# Nanobody mutations against methionyl-tRNA formyltransferase

The site on this methionyl-tRNA formyltransferase, from Faecalibacterium sp. CAG:82-related_59_9, posed a problem of mixed chemistry. Methionines, tryptophans and prolines offered a greasy surface, but among them lay basic side chains and backbone groups that are costly to bury without polar partners. The structures and binding effects described here came from a prediction model, so they are presumably reasonable guesses, not measurements.

Target sequence: MLDKAMAEFKLSESAAHIHNWVRGMNPWPGAWFMTAGGKKIKVMECRVAPSHGEAPGTVLATKPLTVACGEGAVQLLHVVPEGKKPMDGTSFAAGLRLKTGDSL

Starting nanobody: QVQLQESGGGLVQPGGSLRLSCAASGSNFSKYALGWYRQAPGKQREQVATIFAGGITVYADSVKGRFTISRDNAKNTVYLQMNSLKPEDTAVYYCNAEGLLSPDEEYESWGQGTQVTVSS

Computed backbone of the complex, before any changes:
């Protein structure tokens, strides 16, 4: 029996690694991370984007939701928050009222 | 539903090699995470190697560098190449498939196991 904990990634990892991890863990078991607020967010699709040294987890943009990593950033294009239906990252950010500079 | 059948086990001397095969029947093989587990007498079943649908592989520390998992989606088959075998690798080896049967339904299947014995 596979332990889904092994599919976890941290935003402190590089964007390149996170992107490969997300692609490699889909469709099963699905790569996920824990927000600072303790929610599990499964990532169905992401894209690598540049950053400028912001702390991992910093929101750089919300359309599309763009979050700093240990190196670079990721655009979270499609996500499944714990207990919720799949949604695009922009809608996820709007639902949380995220703004640039917030910590995810 | 996926049915799994292992083959390729046997008796081998220390330092030798074996290649295990696991043939799958059914649909969605390419979407499953596929794994090899083993159970030695008196011990709990342990993960040996897993290959995910996207191609990521994960190995137990005790087999890293010696074992290689691979999959052939065209043949619905997963393999375990075992090199530099040691007596402590002696176990029944099980093939495993995990994934989604449908968007809301998780699925897990096991083979019946194949014996690997490493002895002088």
């Amino acid at each position: 029996m596979l332990d889904k904990a092994m599919a976890e990634f941290k935003l402190s990892e590089s964007a390149a690694h996170i992107h490969n991890w997300v692609r490699g863990m889909n469709p099963w078991p699905g790569a996920w991370f824990m927000t600072a607020g303790g929610k599990k967010i499964k990532v169905m699709e992401c894209r690598v984007a540049p950053s400028h040294g912001e702390a991992p987890g910093t929101v750089l943009a919300t359309k599309p939701l763009t979050v700093a990593c240990g190196e670079g950033a990721v655009q979270l294009l499609h996500v499944v928050p714990e207990g919720k239906k799949p949604m695009d990252g922009t809608s996820f950010a709007a639902g949380l009222r995220l703004k640039t500079g917030d910590s995810l | 539903q996926v049915q799994l059948q292992e083959s390729g086990g046997g008796l081998v001397q220390p330092g030798g090699s074996l290649r295990l095969s696991c043939a799958a029947s059914g649909s969605n093989f390419s979407k499953y995470a596929l794994g090899w587990y083993r159970q030695a007498p008196g011990k709990q079943r342990e993960q040996v190697a897993t290959i995910f649908a996207g191609g990521i592989t994960v190995y137990a520390d005790s087999v890293k560098g010696r074992f290689t998992i691979s999959r052939d989606n065209a043949k619905n088959t997963v393999y375990l190449q075992m090199n530099s075998l040691k007596p402590e690798d002696t176990a029944v080896y099980y093939c495993n498939a995990e994934g989604l049967l449908s968007p809301d339904e998780e699925y897990e299947s096991w083979g019946q196991g194949t014996q690997v014995t490493v002895s002088s």

Numbering runs sequentially along each chain, not by an antibody scheme. The starting nanobody's CDR2 covered target residues M6, W21, G24 and M25, while its CDR3 met target M1, L2, K4 and W28. Each variant was made from, and compared with, the best design so far, called the baseline. All mutations were in the nanobody.

1. F52Y with E108T was predicted to impair binding. In CDR2, F52 had nestled among target L2, M6, M25 and P29, and in CDR3, E108 had hydrogen-bonded to the backbone of target M1. The variant could not be placed reliably. A hydroxyl may have suited the greasy patch poorly, or threonine may have been too short to reach M1.

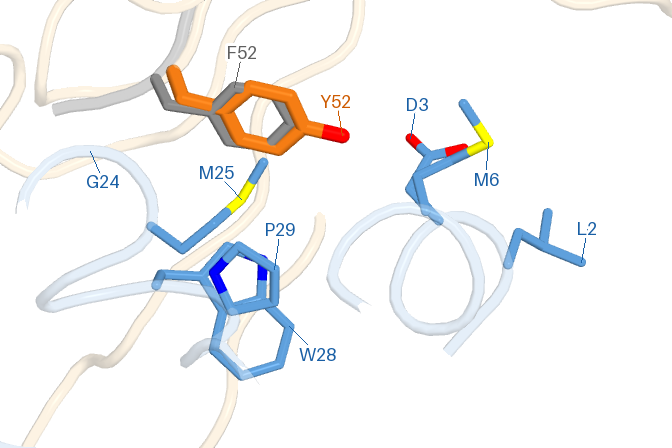
F52Y near target L2, M6, M25 and P29, with the old side chain gray, the new one orange and target residues blue. Dashes in these pictures mark polar contacts in a single prediction; the text follows the consensus of the predictions, so the two can differ.

2. G54I with G99I gave a poorer predicted binder. G54 in CDR2 had formed a backbone hydrogen bond with target G24, while G99 in CDR3 had grazed target W28. No dependable complex emerged. Isoleucine restricts the backbone far more than glycine does, so either loop might have changed shape.

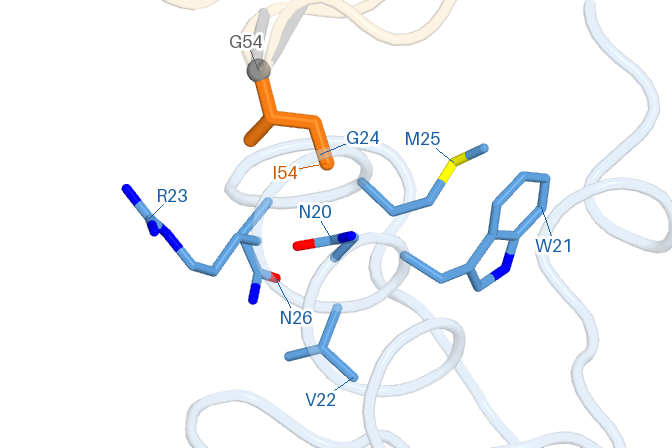
G54I, laid onto the earlier design's pose, near target R23, G24 and M25.

3. T50V with G54Y was less likely to bind, by the model. T50 in CDR2 had only brushed target L2, and valine removed its hydroxyl, while tyrosine added a ring at the position bonded to target G24. The pose became uncertain, leaving no contacts to show which mutation mattered.

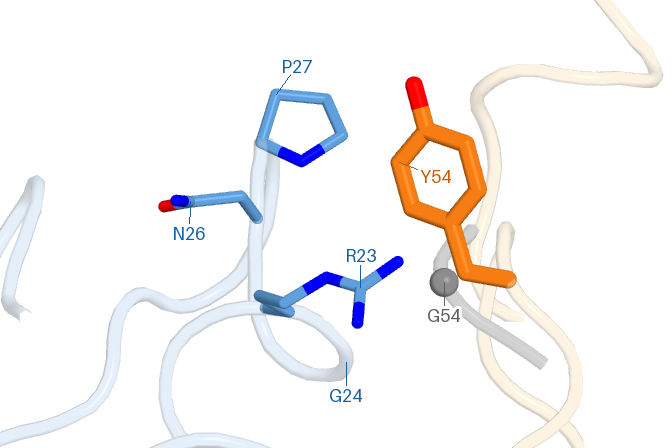
G54Y beside target R23, G24, N26 and P27.

4. E98S with E108W left predicted binding about the same, and the baseline was kept. In CDR3, E98 had lain against target M1 and L2 and bonded to the L2 backbone, whereas serine touched target W28 instead. W108 stayed against M1 without the hydrogen bond. Nanobody F52 lost target M6, but framework Q47 picked it up, and nanobody A33 and E106 made new contacts with W28. These gains may have offset the losses.

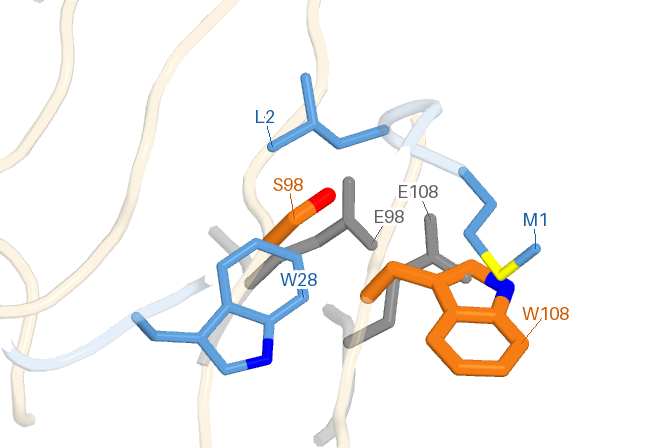
E98S and E108W with target M1, L2 and W28.

5. The model judged G55E with E98W less likely to bind and found no convincing pose. G55 in CDR2 had skimmed target G24, and E98 had bonded to the target L2 backbone. Since serine had been tolerated at 98, the bulk of tryptophan or the new charge at 55 seemed likelier causes than the lost bond alone.

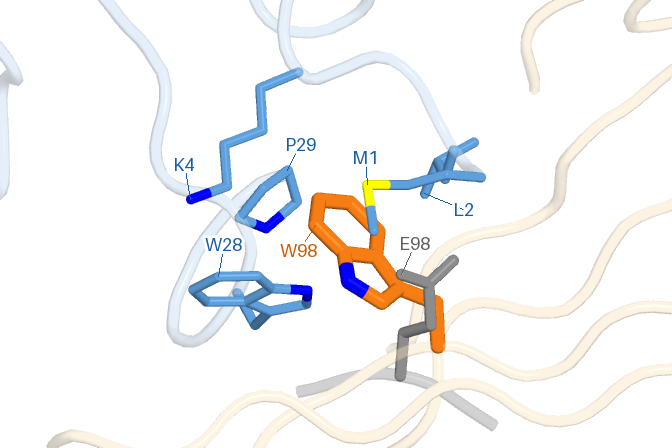
E98W near target M1, L2, K4 and W28.

6. I56L with G99S was predicted to weaken binding. I56 in CDR2 had rested on target W21, G24 and M25, and G99 had sat at the edge of target W28. The new placement was unreliable. Leucine's different branching may have fitted the helical surface poorly, or even serine may have been too much at 99.

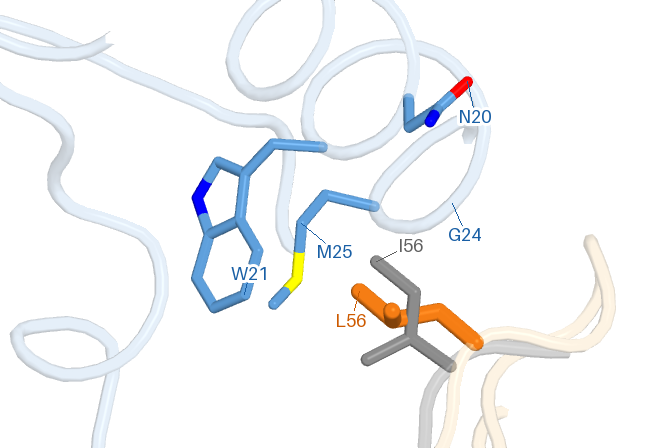
I56L beside target W21, G24 and M25.

7. E106F with E108W made a far poorer predicted binder, with no trustworthy pose. E106 in CDR3 had formed a salt bridge with target K4 and leaned on target W28, and E108 had bonded to target M1. Because W108 had been tolerated in variant 4, suspicion fell on phenylalanine, which could not pair with the lysine.

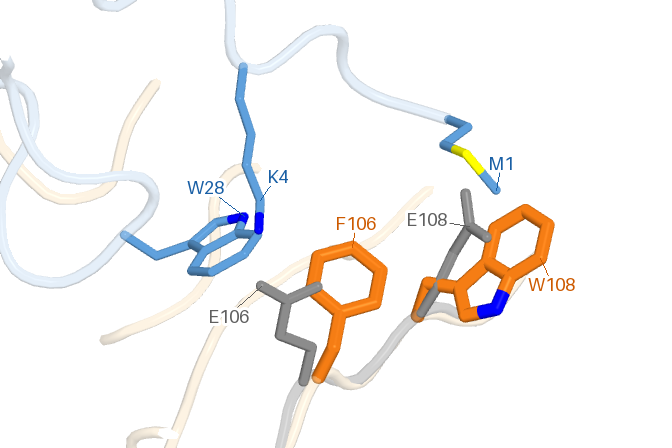
E106F and E108W, laid onto the earlier design's pose, with target M1, K4 and W28.

8. A33V with A53R was predicted to improve binding and became the baseline. A33 in CDR1 had only grazed target L2 and W28, whereas valine sat firmly against W28. In CDR2, A53 had skimmed target N26 and P27, and arginine now lay against P27. Framework Q47 also gained contact with target M6. The larger side chains plausibly filled gaps along the target loop, though their separate contributions were unknown.

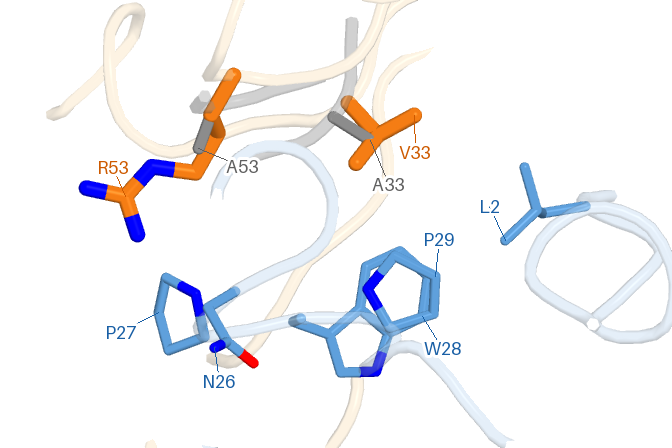
A33V and A53R with target L2, N26, P27 and W28.

9. V58K with E108D was less likely to bind, by the model. V58 in CDR2 had touched target M6, and E108 had bonded to the target M1 backbone. The mutations put a charge by a methionine and shortened the acidic side chain, but without a reliable pose neither could be singled out.

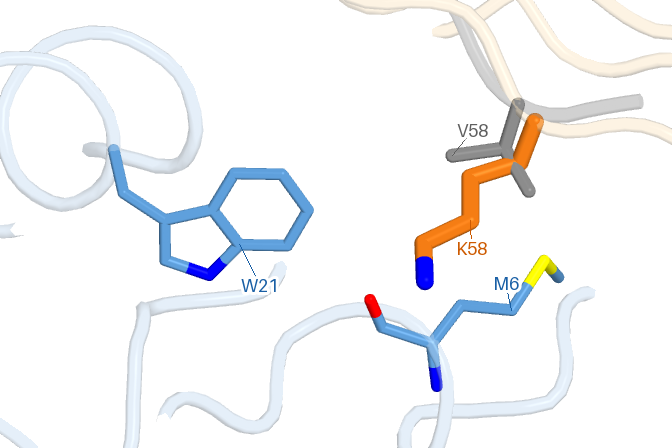
V58K near target M6 and W21.

10. G54F with I56V gave a far better predicted binder, and both mutations were carried forward. G54, by now only grazing target G24, became a phenylalanine lying against target R23, where a ring can interact favorably with arginine. The smaller V56 kept isoleucine's contacts with target W21 and G24. Nanobody R53 settled against G24, forming a backbone-to-backbone hydrogen bond with it and also bonding to the target N26 backbone. CDR2 thus seemed to have seated better as a whole, and position 54 could evidently hold a large residue in this setting.

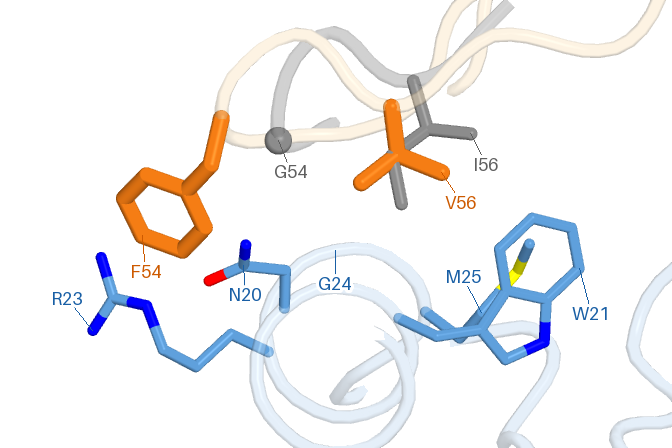
I56V and G54F with target W21, R23, G24 and M25.

11. V58K with E108D, tried on this new baseline, was predicted to impair binding severely. V58 had touched target M6 and W21, but lysine kept only M6. D108 had no lasting contact with the target, suggesting that the shorter acid reached M1 less readily.

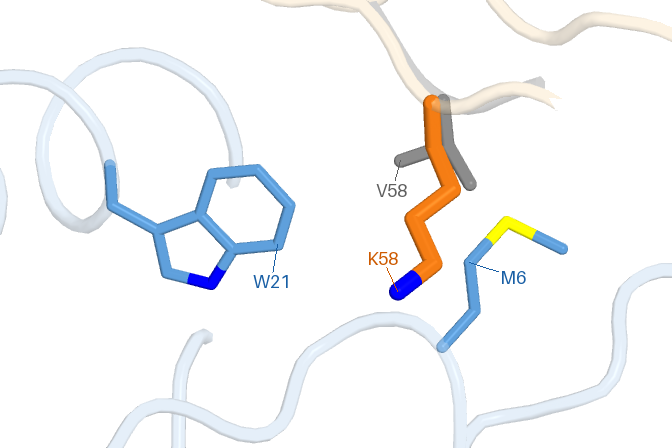
V58K beside target M6 and W21.

12. Y32L with E108D was much less likely to bind, by the model, and its pose was unresolved. Y32 in CDR1 had made no persistent target contact, so any effect there was probably indirect, perhaps through loop shape. Shortening E108 may again have disturbed the hold on target M1.

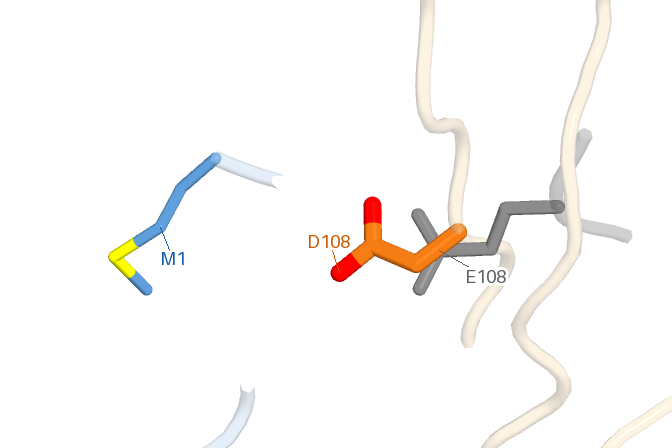
E108D next to target M1.

13. E98A with E108D gave a poorer predicted binder. E98 had bonded to the backbones of target M1 and L2 and touched both residues and W28, but alanine kept only W28. Here D108 retained its bond and contact with M1, so reach could not be the whole explanation. In CDR2, R53 lost its backbone bond to target G24 and V56 lost contact with that residue, hinting at a wider shift.

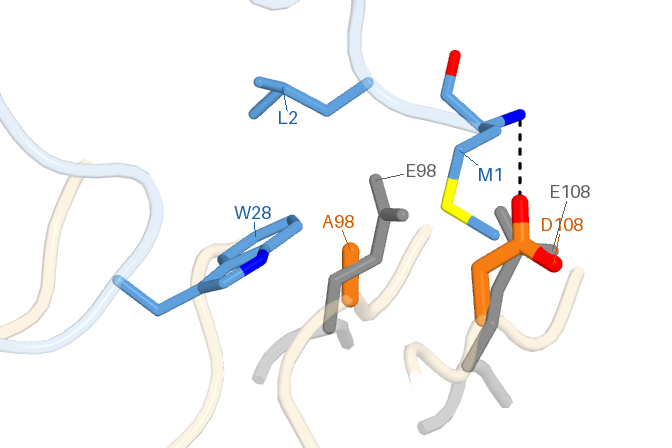
E98A and E108D with target M1, L2 and W28.

14. V58K with E98A made little difference to predicted binding, and the baseline stood. K58 kept valine's contacts with target M6 and W21, presumably through its hydrocarbon stem. A98 again touched only target W28, but E108 gained a hydrogen bond to the target L2 backbone, perhaps standing in for E98. Each mutation had fared worse alongside E108D, which pointed to aspartate as the likely liability.

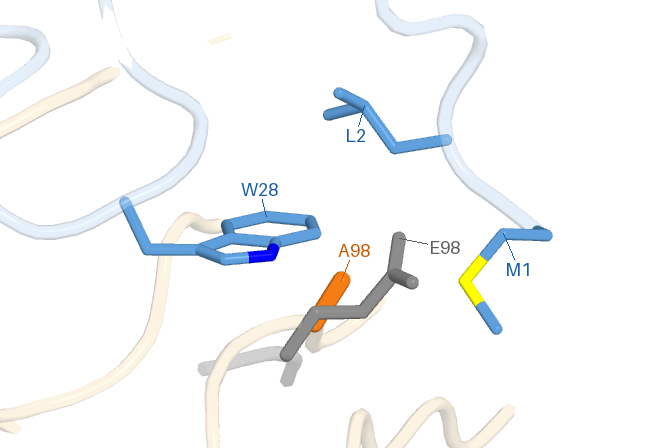
E98A with target M1, L2 and W28.

15. G99A with L100R was predicted to impair binding greatly. In CDR3, arginine preserved leucine's contact with target W28, while A99 lost glycine's light touch on it. Nanobody E106 lost both its salt bridge to target K4 and its hydrogen bond to W28, and E98 no longer rested on target M1. The added methyl or positive charge may have rearranged this acidic loop.

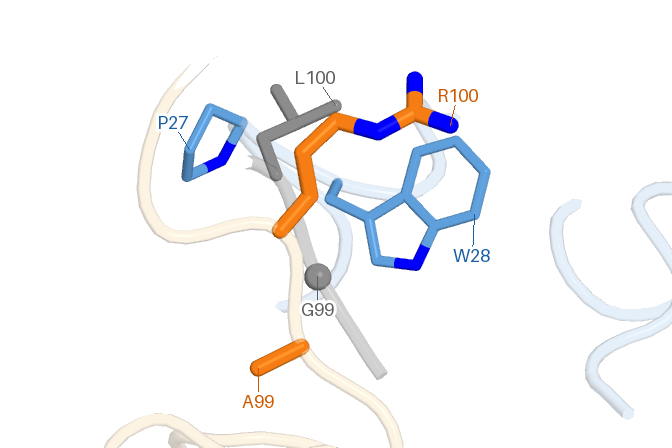
L100R and G99A beside target P27 and W28.

16. F52L with F54Y made a much poorer predicted binder that could not be placed with confidence. F52 had spanned target L2, M6, G24, M25 and P29, and F54 had lain against target R23. Leucine probably filled the central patch less well, although tyrosine at 54 had also appeared in the poorer variant 3.

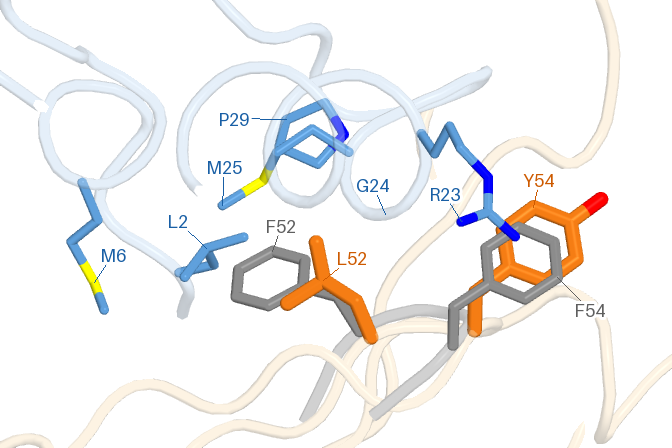
F52L and F54Y with target L2, M6, R23, M25 and P29.

17. E98N with L100F was far less likely to bind, by the model, and yielded no credible pose. E98 had bonded to target M1 and L2, and L100 had rested on target W28. Since smaller residues had been tolerated at 98, crowding by phenylalanine at 100 was plausible, though untested alone.

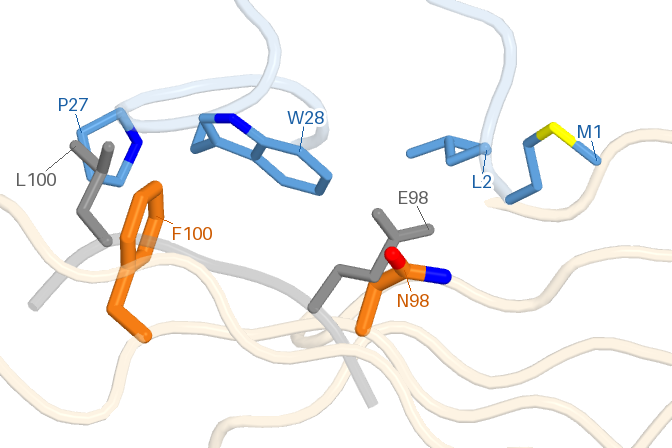
E98N and L100F near target M1, L2, P27 and W28.

The best design was variant 10, carrying A33V, A53R, G54F and I56V. It was a far better predicted binder than the start, with a moderately confident modelled interface.

Final nanobody: QVQLQESGGGLVQPGGSLRLSCAASGSNFSKYVLGWYRQAPGKQREQVATIFRFGVTVYADSVKGRFTISRDNAKNTVYLQMNSLKPEDTAVYYCNAEGLLSPDEEYESWGQGTQVTVSS

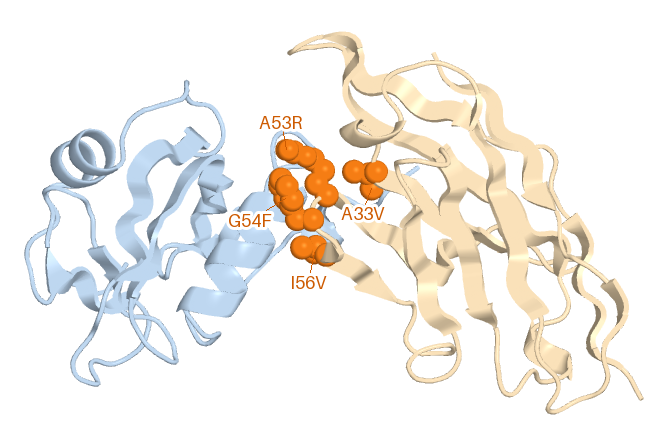
The final complex, with the target pale blue, the nanobody pale orange and side chains that differ from the start as orange spheres.

The predictions favored a hydrophobic CDR2, with F52 on the target's methionine-rich patch, F54 against target R23, compact V56 by target W21, and R53 bonding to the backbones of target G24 and N26. Around target W28 they favored aliphatic V33 and L100, with glycine left at 99. They also favored glutamate at 106 to pair with target K4, and glutamates at 98 and 108 for the backbone of target M1 and L2, although 98 tolerated small residues and 108 once tolerated tryptophan. Position 58 accepted valine or, in one setting, lysine. Aspartate at 108 was the clearest thing to avoid, and replacing F52, G99, L100 or E106 always accompanied poorer predicted binding. Because the mutations came in pairs, each of these preferences remained an inference.